Scientist: The target is a COMM domain-containing protein from Triparma, possibly just one domain of it.

Target sequence: MVNYKHIGLLSSAPSKTALAATLNRTFLHASTTSPFVPASVAECLVAFNLSANQQEDLYNAMKKFVKDVLYQHSDAAKTAEYVKSILSGASLDGKIINLLATLVPNLADMWRAAAIEGKVSPARLDPSNIAWRASLPSGSATGVSGASKVTLSLGVDDNGDNKIVTIELDKAGVDTFLDGLTKIKDQLSKV

Starting minibinder, 64 residues: MDKEKNFEEVRKAMDNYGKEYRSKDGKDNSAARAFDKIKGYIDYDFLLELFKEFKKIKKFLKEI

The two are predicted to dock like this:
């Protein structure tokens, strides 16, 4: 049985918003087995003023908590009851239990939707959002044109936040990049 | 293979080929920089979409 007593460290959150943000960031990593605190979670925990060991303990307790809530497969009202049930045996302050029972049902609806749609992961590039353009230099009177460049704009799906990653390749770079993609495709297709 | 392992295998492969390309063409290799920017953000399925798109890009560049 994973120990939930470290969930009590959430009482060190500077605000309800910080607490919710920390749980949402932990959800993004809930499917991983790594015990190490991700940088994005560690950033949320800076304001909690916790030791490195406390951050690890809290993170892993939060991972277990989020996974247990997700696997219950129930509506918001039953989620609140479930949260109180699983935390009641952990010698936690009743205030933190009640706060989580109030906050988590709304968060869990969003988590379940993301999990069902396969959006539970670290920030990812969105394959439906690939755009590119060729940049042609002005012509040269010497007959040597400046290097043509291809600029790709790749959408990053950071769990609802859209970001753009830009990569630039000259003609030789396009050939090399495609060669690399081909080799990786062939290497991993043998699974 | 679960989703996280799939992303990790692609990341490792991109890191390895990026290092290879830098050792051959120097540290200013544009393809290696591009791999560094996207490694860890894509799985095998996305890599296949990039492969298809880059074939279109290469064909376009030949026509201009």

Where does it sit?

Colleague: Against the target's last helix, around Phe177 and Leu181, the neighbouring strands, and the loop around Leu125. Structures and binding effects alike are computed from models, not measured.

Scientist: In the binder's third helix, Lys58 forms a salt bridge with target Asp175 and touches Leu178. Does Lys58His retain, exceed or fall short of the starting design's binding?

Colleague: It is predicted to retain it. Histidine hydrogen-bonds to Asp175 and still touches Leu178, apparently an adequate substitute. The starting design remains the running best.

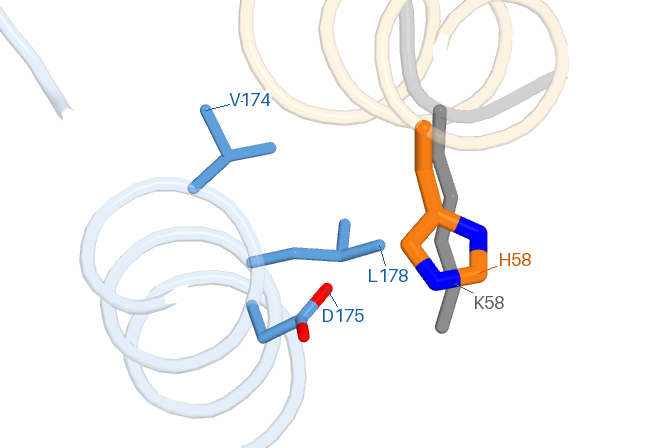
Lys58His beside target Asp175 and Leu178, with the old side chain gray, the new one orange and target residues blue. Only one of the repeated predictions is pictured each time, with dashes for its possible hydrogen bonds; only those that persist from model to model count as bonds in the text.

Scientist: Binder Phe51, in the same helix, rests on target Leu178, Thr182 and Lys185. Does Phe51Trp make binding less effective?

Colleague: No, equally effective in the model. Tryptophan trades Leu178 for Leu181 and hydrogen-bonds to Thr182, with no evident net gain. Mutations that merely tie are not kept.

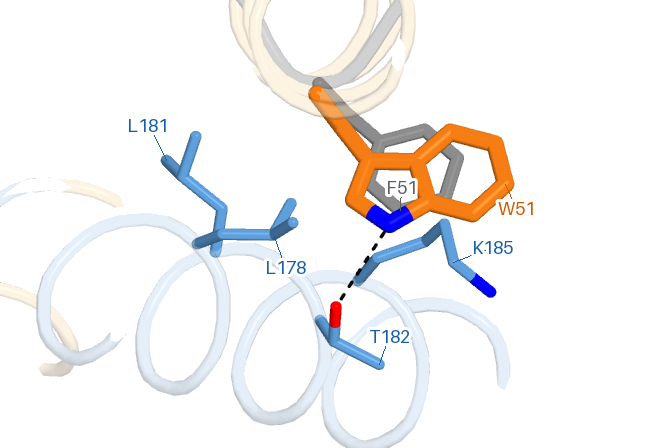
Phe51Trp beside target Leu178, Leu181, Thr182 and Lys185.

Scientist: Across the binder's three helices, Phe7 touches target Arg124, Ile38 meets Leu125, Ile167 and Phe177, and Leu61 meets Val150 and Val174. Does Phe7Tyr/Ile38Phe/Leu61Val damage the interface?

Colleague: Yes, predicted binding suffers. The binder shifts, bringing Tyr7 to target Thr32 through Ser34, Phe38 toward Leu154 and Val165, and Val61 to Lys171. Binder Tyr41 loses its backbone hydrogen bond to target Leu125. No single mutation can be blamed.

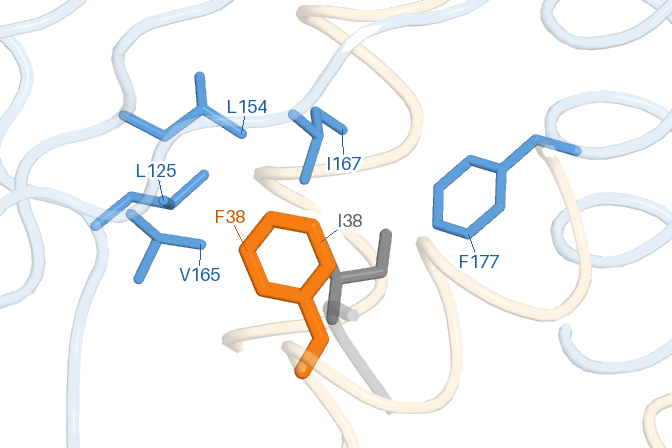
Ile38Phe among target Leu125, Leu154, Val165, Ile167 and Phe177.

Scientist: Back to binder Lys58, paired with target Asp175. Is Lys58Arg enhancing, neutral or detrimental?

Colleague: Neutral for computed affinity. Arginine keeps the Leu178 contact without the salt bridge, so that bridge seems dispensable.

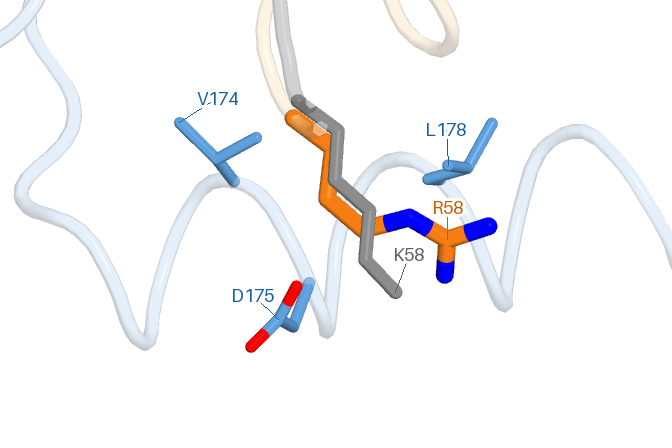
Lys58Arg near target Asp175 and Leu178.

Scientist: Binder loop residue Ile42 touches target Leu125. In the third helix, Glu49 grazes target Pro127 and Ile130, and Leu50 grazes Ile130, Leu154 and Leu181. How does Ile42Leu/Glu49Ile/Leu50Trp compare with the running best?

Colleague: It falls far short in predicted binding. Leu42 keeps its contact, Ile49 only brushes Pro127, and Trp50 presses on target Leu125 and Leu154. Binder Ile38 loses target Leu125, and binder Tyr44 loses target Lys185. Crowding by tryptophan is plausible, though not isolated.

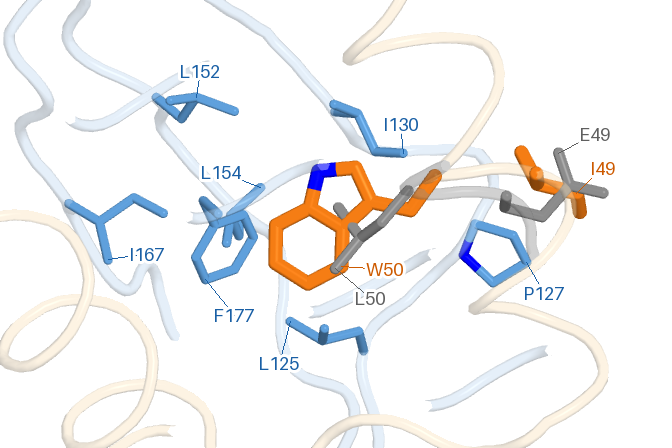
Leu50Trp and Glu49Ile near target Leu125, Pro127, Ile130 and Leu154.

Scientist: Binder Phe54, in the third helix, nestles among target Leu152, Leu169, Val174, Phe177, Leu178 and Leu181. Does Phe54Trp make binding less effective?

Colleague: Yes, less effective as modelled. Tryptophan keeps those partners and hydrogen-bonds to Val174's backbone, but binder Lys55 and Ile57 lose contacts. This hydrophobic pocket probably fits the smaller ring better.

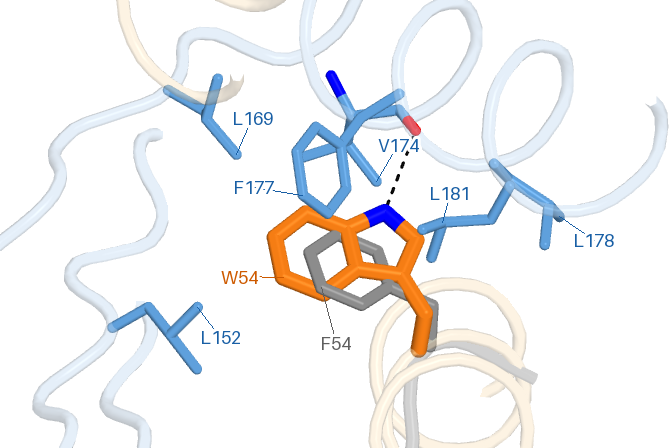
Phe54Trp among target Leu152, Leu169, Val174, Phe177, Leu178 and Leu181.

Scientist: Earlier in that helix, binder Leu47 lies against target Leu181, Ile184 and Lys185. Does Leu47Trp harm the interface?

Colleague: Yes, binding is expected to suffer. Tryptophan adds a hydrogen bond to Leu181's backbone, but binder Tyr44 loses target Lys185 and binder Phe7 loses target Arg124. The bulk may unsettle the surrounding packing.

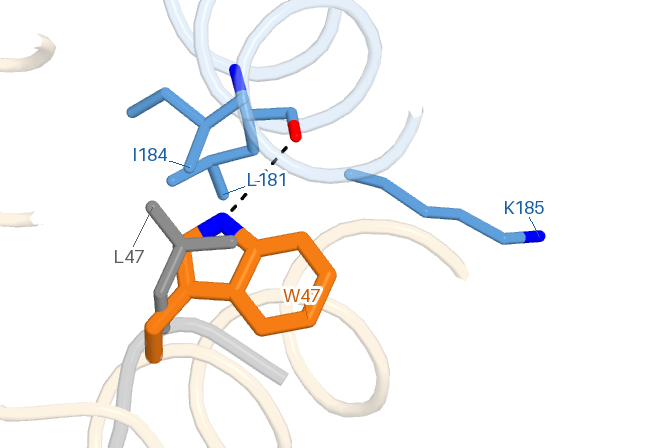
Leu47Trp against target Leu181, Ile184 and Lys185.

Scientist: Binder Phe7 touches target Arg124, second-helix Lys37 hydrogen-bonds to target Thr166's backbone, and terminal Ile64 touches target Leu136. How would you classify Phe7Asp/Lys37Asn/Ile64Leu?

Colleague: Neutral in the prediction. Asp7 has no stable partner, Asn37 only skims the strand, and Leu64 keeps Leu136. The lost contacts look nonessential. Binder Tyr44 also loses target Lys185 here, so that loss alone cannot explain the earlier declines.

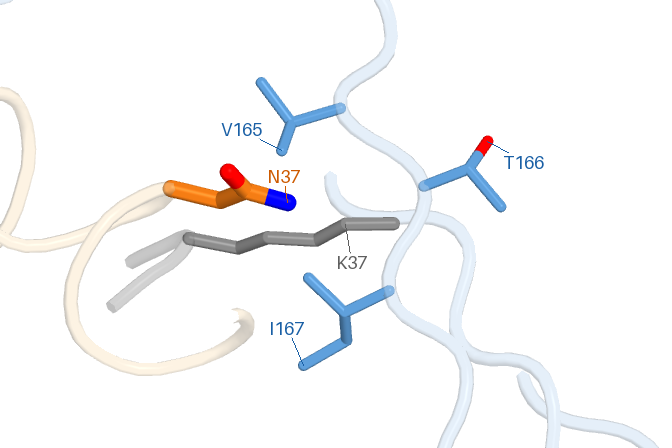
Lys37Asn beside target Val165, Thr166 and Ile167.

Scientist: Binder Ile38 meets target Leu125, Ile167 and Phe177. Does Ile38Leu match, exceed or trail the running best?

Colleague: Its predicted binding matches. Leucine exchanges Leu125 for Leu154, apparently one hydrophobic contact for an equivalent one.

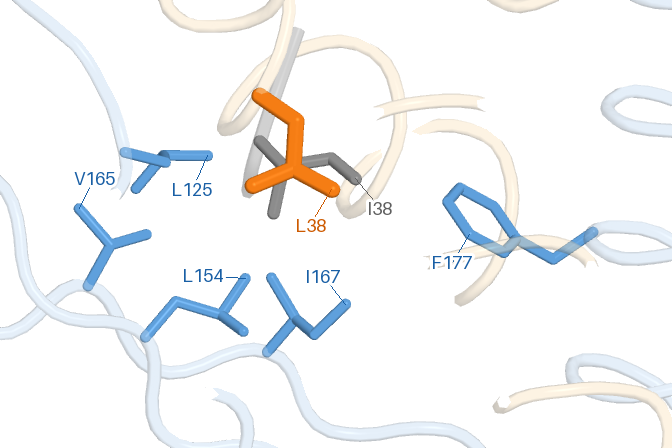
Ile38Leu among target Leu125, Leu154, Ile167 and Phe177.

Scientist: Binder loop residue Tyr41 covers target Ala123 through Leu125, bonding backbone to backbone with Leu125. With Phe7 on target Arg124 and Ile64 on target Leu136, does Phe7Leu/Tyr41Ala/Ile64Lys weaken binding?

Colleague: No, it models as equally effective. Leu7 moves to target Pro122 and Lys64 has no lasting contact. Ala41 keeps the backbone hydrogen bond, which may matter more than the ring.

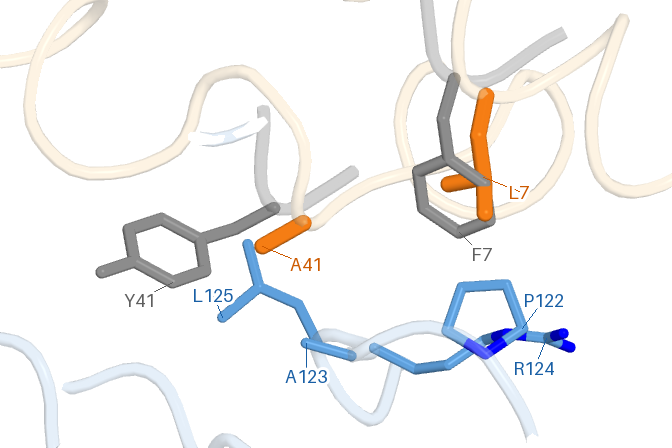
Tyr41Ala and Phe7Leu along target Pro122 through Leu125.

Scientist: In the binder's first helix, Ala13 touches target Ile184, and Tyr17 touches Lys183 and Ile184. Third-helix Phe46 covers target Leu125, Asp126, Pro127 and Ile130. Does Ala13Ser/Tyr17Ala/Phe46Tyr damage the interface?

Colleague: No, predicted binding holds. Ser13 and Tyr46 keep their partners, while Ala17 hardly reaches Ile184. Binder Leu50 gains target Phe177 and Leu181, perhaps compensating.

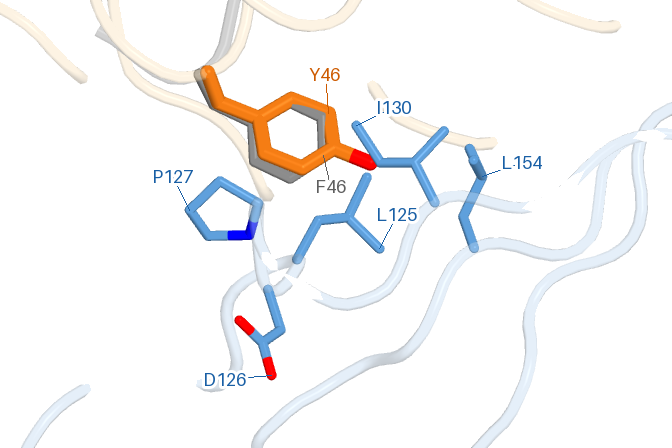
Phe46Tyr over target Leu125, Asp126, Pro127 and Ile130.

Scientist: In the binder's loops, Glu4 brushes target Pro122, Gly40 brushes Ala123, and Tyr41 covers Ala123 through Leu125. Is Glu4Asn/Gly40Gln/Tyr41Asp enhancing, neutral or detrimental?

Colleague: Computed to be neutral. Asn4 has no regular partner, Gln40 still brushes Ala123, and Asp41 keeps the backbone bond to Leu125. Even a charge seems tolerable there.

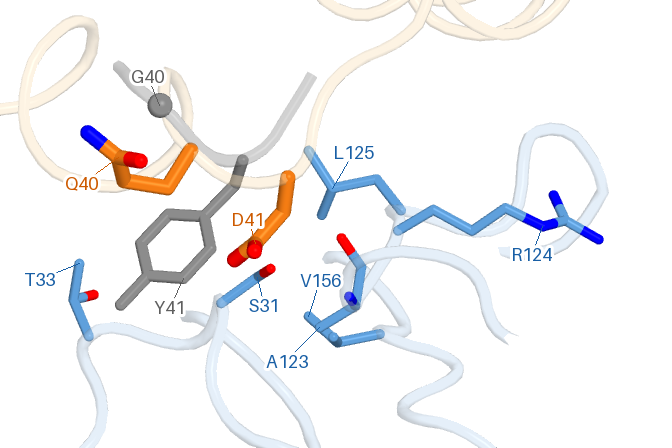
Tyr41Asp and Gly40Gln near target Ala123, Arg124 and Leu125.

Scientist: Binder Phe35, in the second helix, rests on target Phe177 and Gly180. Where does Phe35Ala stand against the running best?

Colleague: Level in predicted binding. Alanine scarcely reaches Phe177, but binder Met14 now contacts it, possibly covering for the ring.

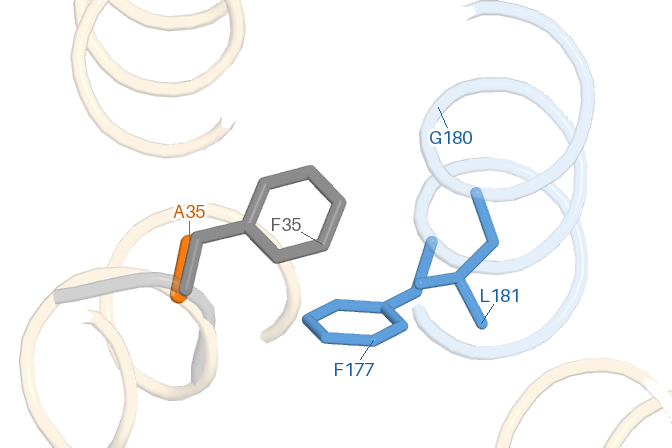
Phe35Ala opposite target Phe177, Gly180 and Leu181.

Scientist: Binder Tyr21, in the first helix, touches target Thr176 and hydrogen-bonds to Asp179 and Gly180's backbone. Binder loop residue Asn29 has no stable partner, while Tyr41 lies along the target's Leu125 loop. Does Tyr21Thr/Asn29Leu/Tyr41Phe make binding less effective?

Colleague: No, equally effective by prediction. Thr21 merely grazes Thr176, Leu29 stays unengaged, and Phe41 keeps the backbone bond. Tyr21's hydrogen bonds appear expendable.

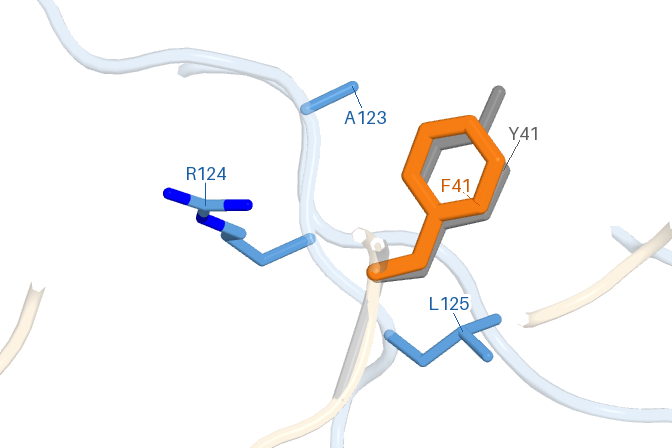
Tyr41Phe beside target Ala123, Arg124 and Leu125.

Scientist: Would Tyr41Leu alone, replacing that ring over target Ala123 through Leu125, hurt the interface?

Colleague: No, modelled binding holds. Leucine loses Arg124 but keeps Ala123, Leu125 and the backbone bond, again suggesting the side chain is secondary.

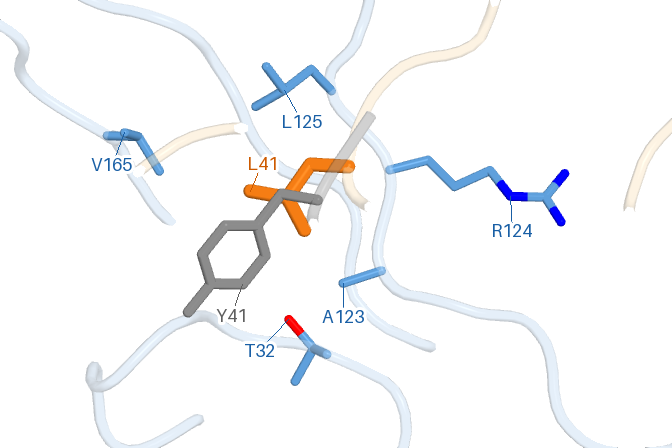
Tyr41Leu beside target Ala123, Arg124 and Leu125.

Scientist: Binder Phe46 covers target Leu125, Asp126, Pro127 and Ile130. How would you classify Phe46Ala?

Colleague: Enhancing for predicted affinity, and it becomes the running best. Alanine touches only Leu125, while binder Asp43 gains a salt bridge with target Arg124 and binder Ile38 reaches target Leu154. Removing the ring, which tyrosine preserved, may let the binder settle better against this loop.

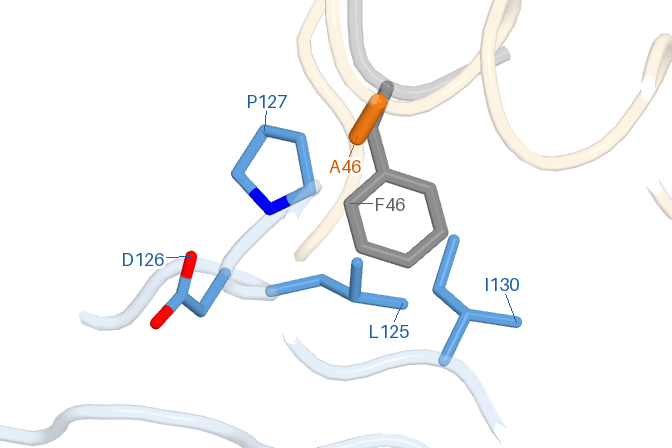
Phe46Ala opposite target Leu125, Asp126, Pro127 and Ile130.

Scientist: On that background, binder loop residue Lys27 has no firm contact, second-helix Ser30 touches target Leu169 and hydrogen-bonds to Asp170, and Leu47 meets target Leu181, Ile184 and Lys185. Does Lys27Ala/Ser30Gln/Leu47Phe retain, exceed or fall short of the running best?

Colleague: Predicted binding falls short, so it is dropped. Ala27 touches target Ala172, Gln30 bonds to Asp170's side chain and backbone, and Phe47 keeps leucine's partners. Binder Met14 loses target Ile184. Bulk at position 47 is a suspect, given Leu47Trp, but is not isolated here.

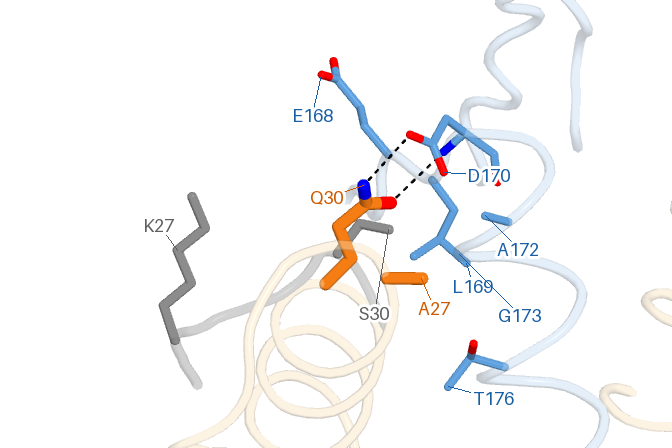
Ser30Gln and Lys27Ala near target Leu169, Asp170 and Ala172.

Scientist: Binder Ser30 meets target Leu169 and Asp170, Phe51 meets target Leu178, Thr182 and Lys185, and third-helix Glu63 has no stable partner. Does Ser30Gln/Phe51Trp/Glu63Asn make the running best less effective?

Colleague: No, it is predicted to bind more effectively, and is kept. Gln30 hydrogen-bonds to Asp170's backbone, Trp51 reaches Leu181 and hydrogen-bonds to Thr182, and Asn63 stays unengaged. Binder Tyr44 regains a hydrogen bond to target Lys185's backbone. These bonds may help, but Phe51Trp alone was neutral on the starting design, so credit stays with the combination.

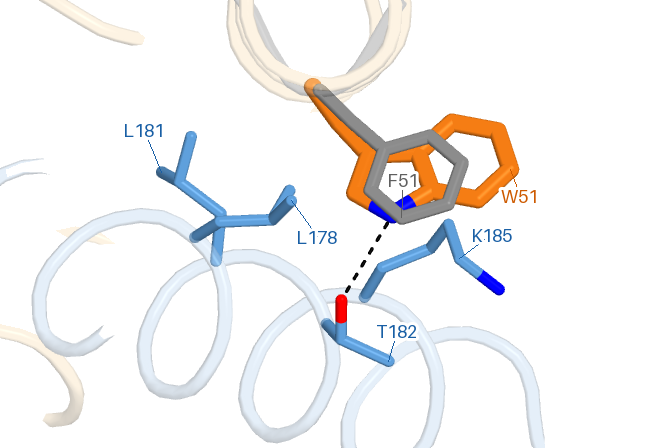
Phe51Trp beside target Leu178, Leu181, Thr182 and Lys185.

Scientist: Which design is best overall?

Colleague: Ser30Gln/Phe46Ala/Phe51Trp/Glu63Asn, predicted to bind far better than the start, with a confidently modelled interface.

Final sequence: MDKEKNFEEVRKAMDNYGKEYRSKDGKDNQAARAFDKIKGYIDYDALLELWKEFKKIKKFLKNI

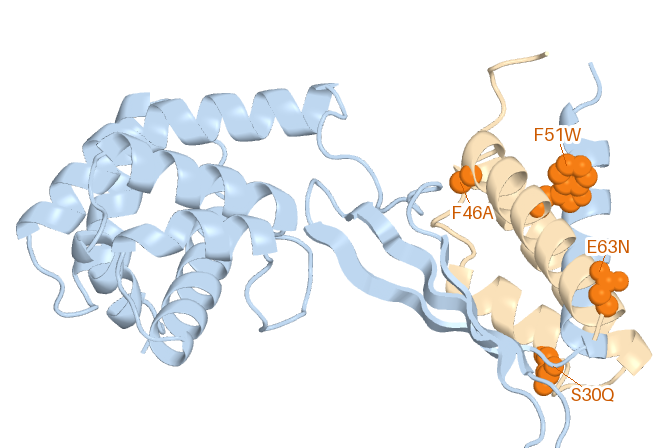
The final complex, target pale blue and binder pale orange, with side chains that differ from the start as orange spheres.

Scientist: So what does this target want from a binder?

Colleague: The predictions favor a hydrophobic core of moderate size: binder Phe54 in the pocket around target Phe177, Leu47 against target Ile184 and Lys185, and isoleucine or leucine at binder position 38. Binder Ile57 and Phe60 also pack against target Trp132, though neither is varied.

Beside the target's Leu125 loop, they favor alanine over a ring at binder position 46 and a backbone hydrogen bond from position 41, whose side chain can vary widely. Binder Gln30 and Trp51, hydrogen-bonding to target Asp170 and Thr182, are favored as part of a combination with Asn63, while the salt bridge from binder position 58 looks optional.

They disfavor tryptophan at binder positions 47 and 54, even though it adds a hydrogen bond, and less certainly aromatic rings at 38 and 50 or phenylalanine at 47.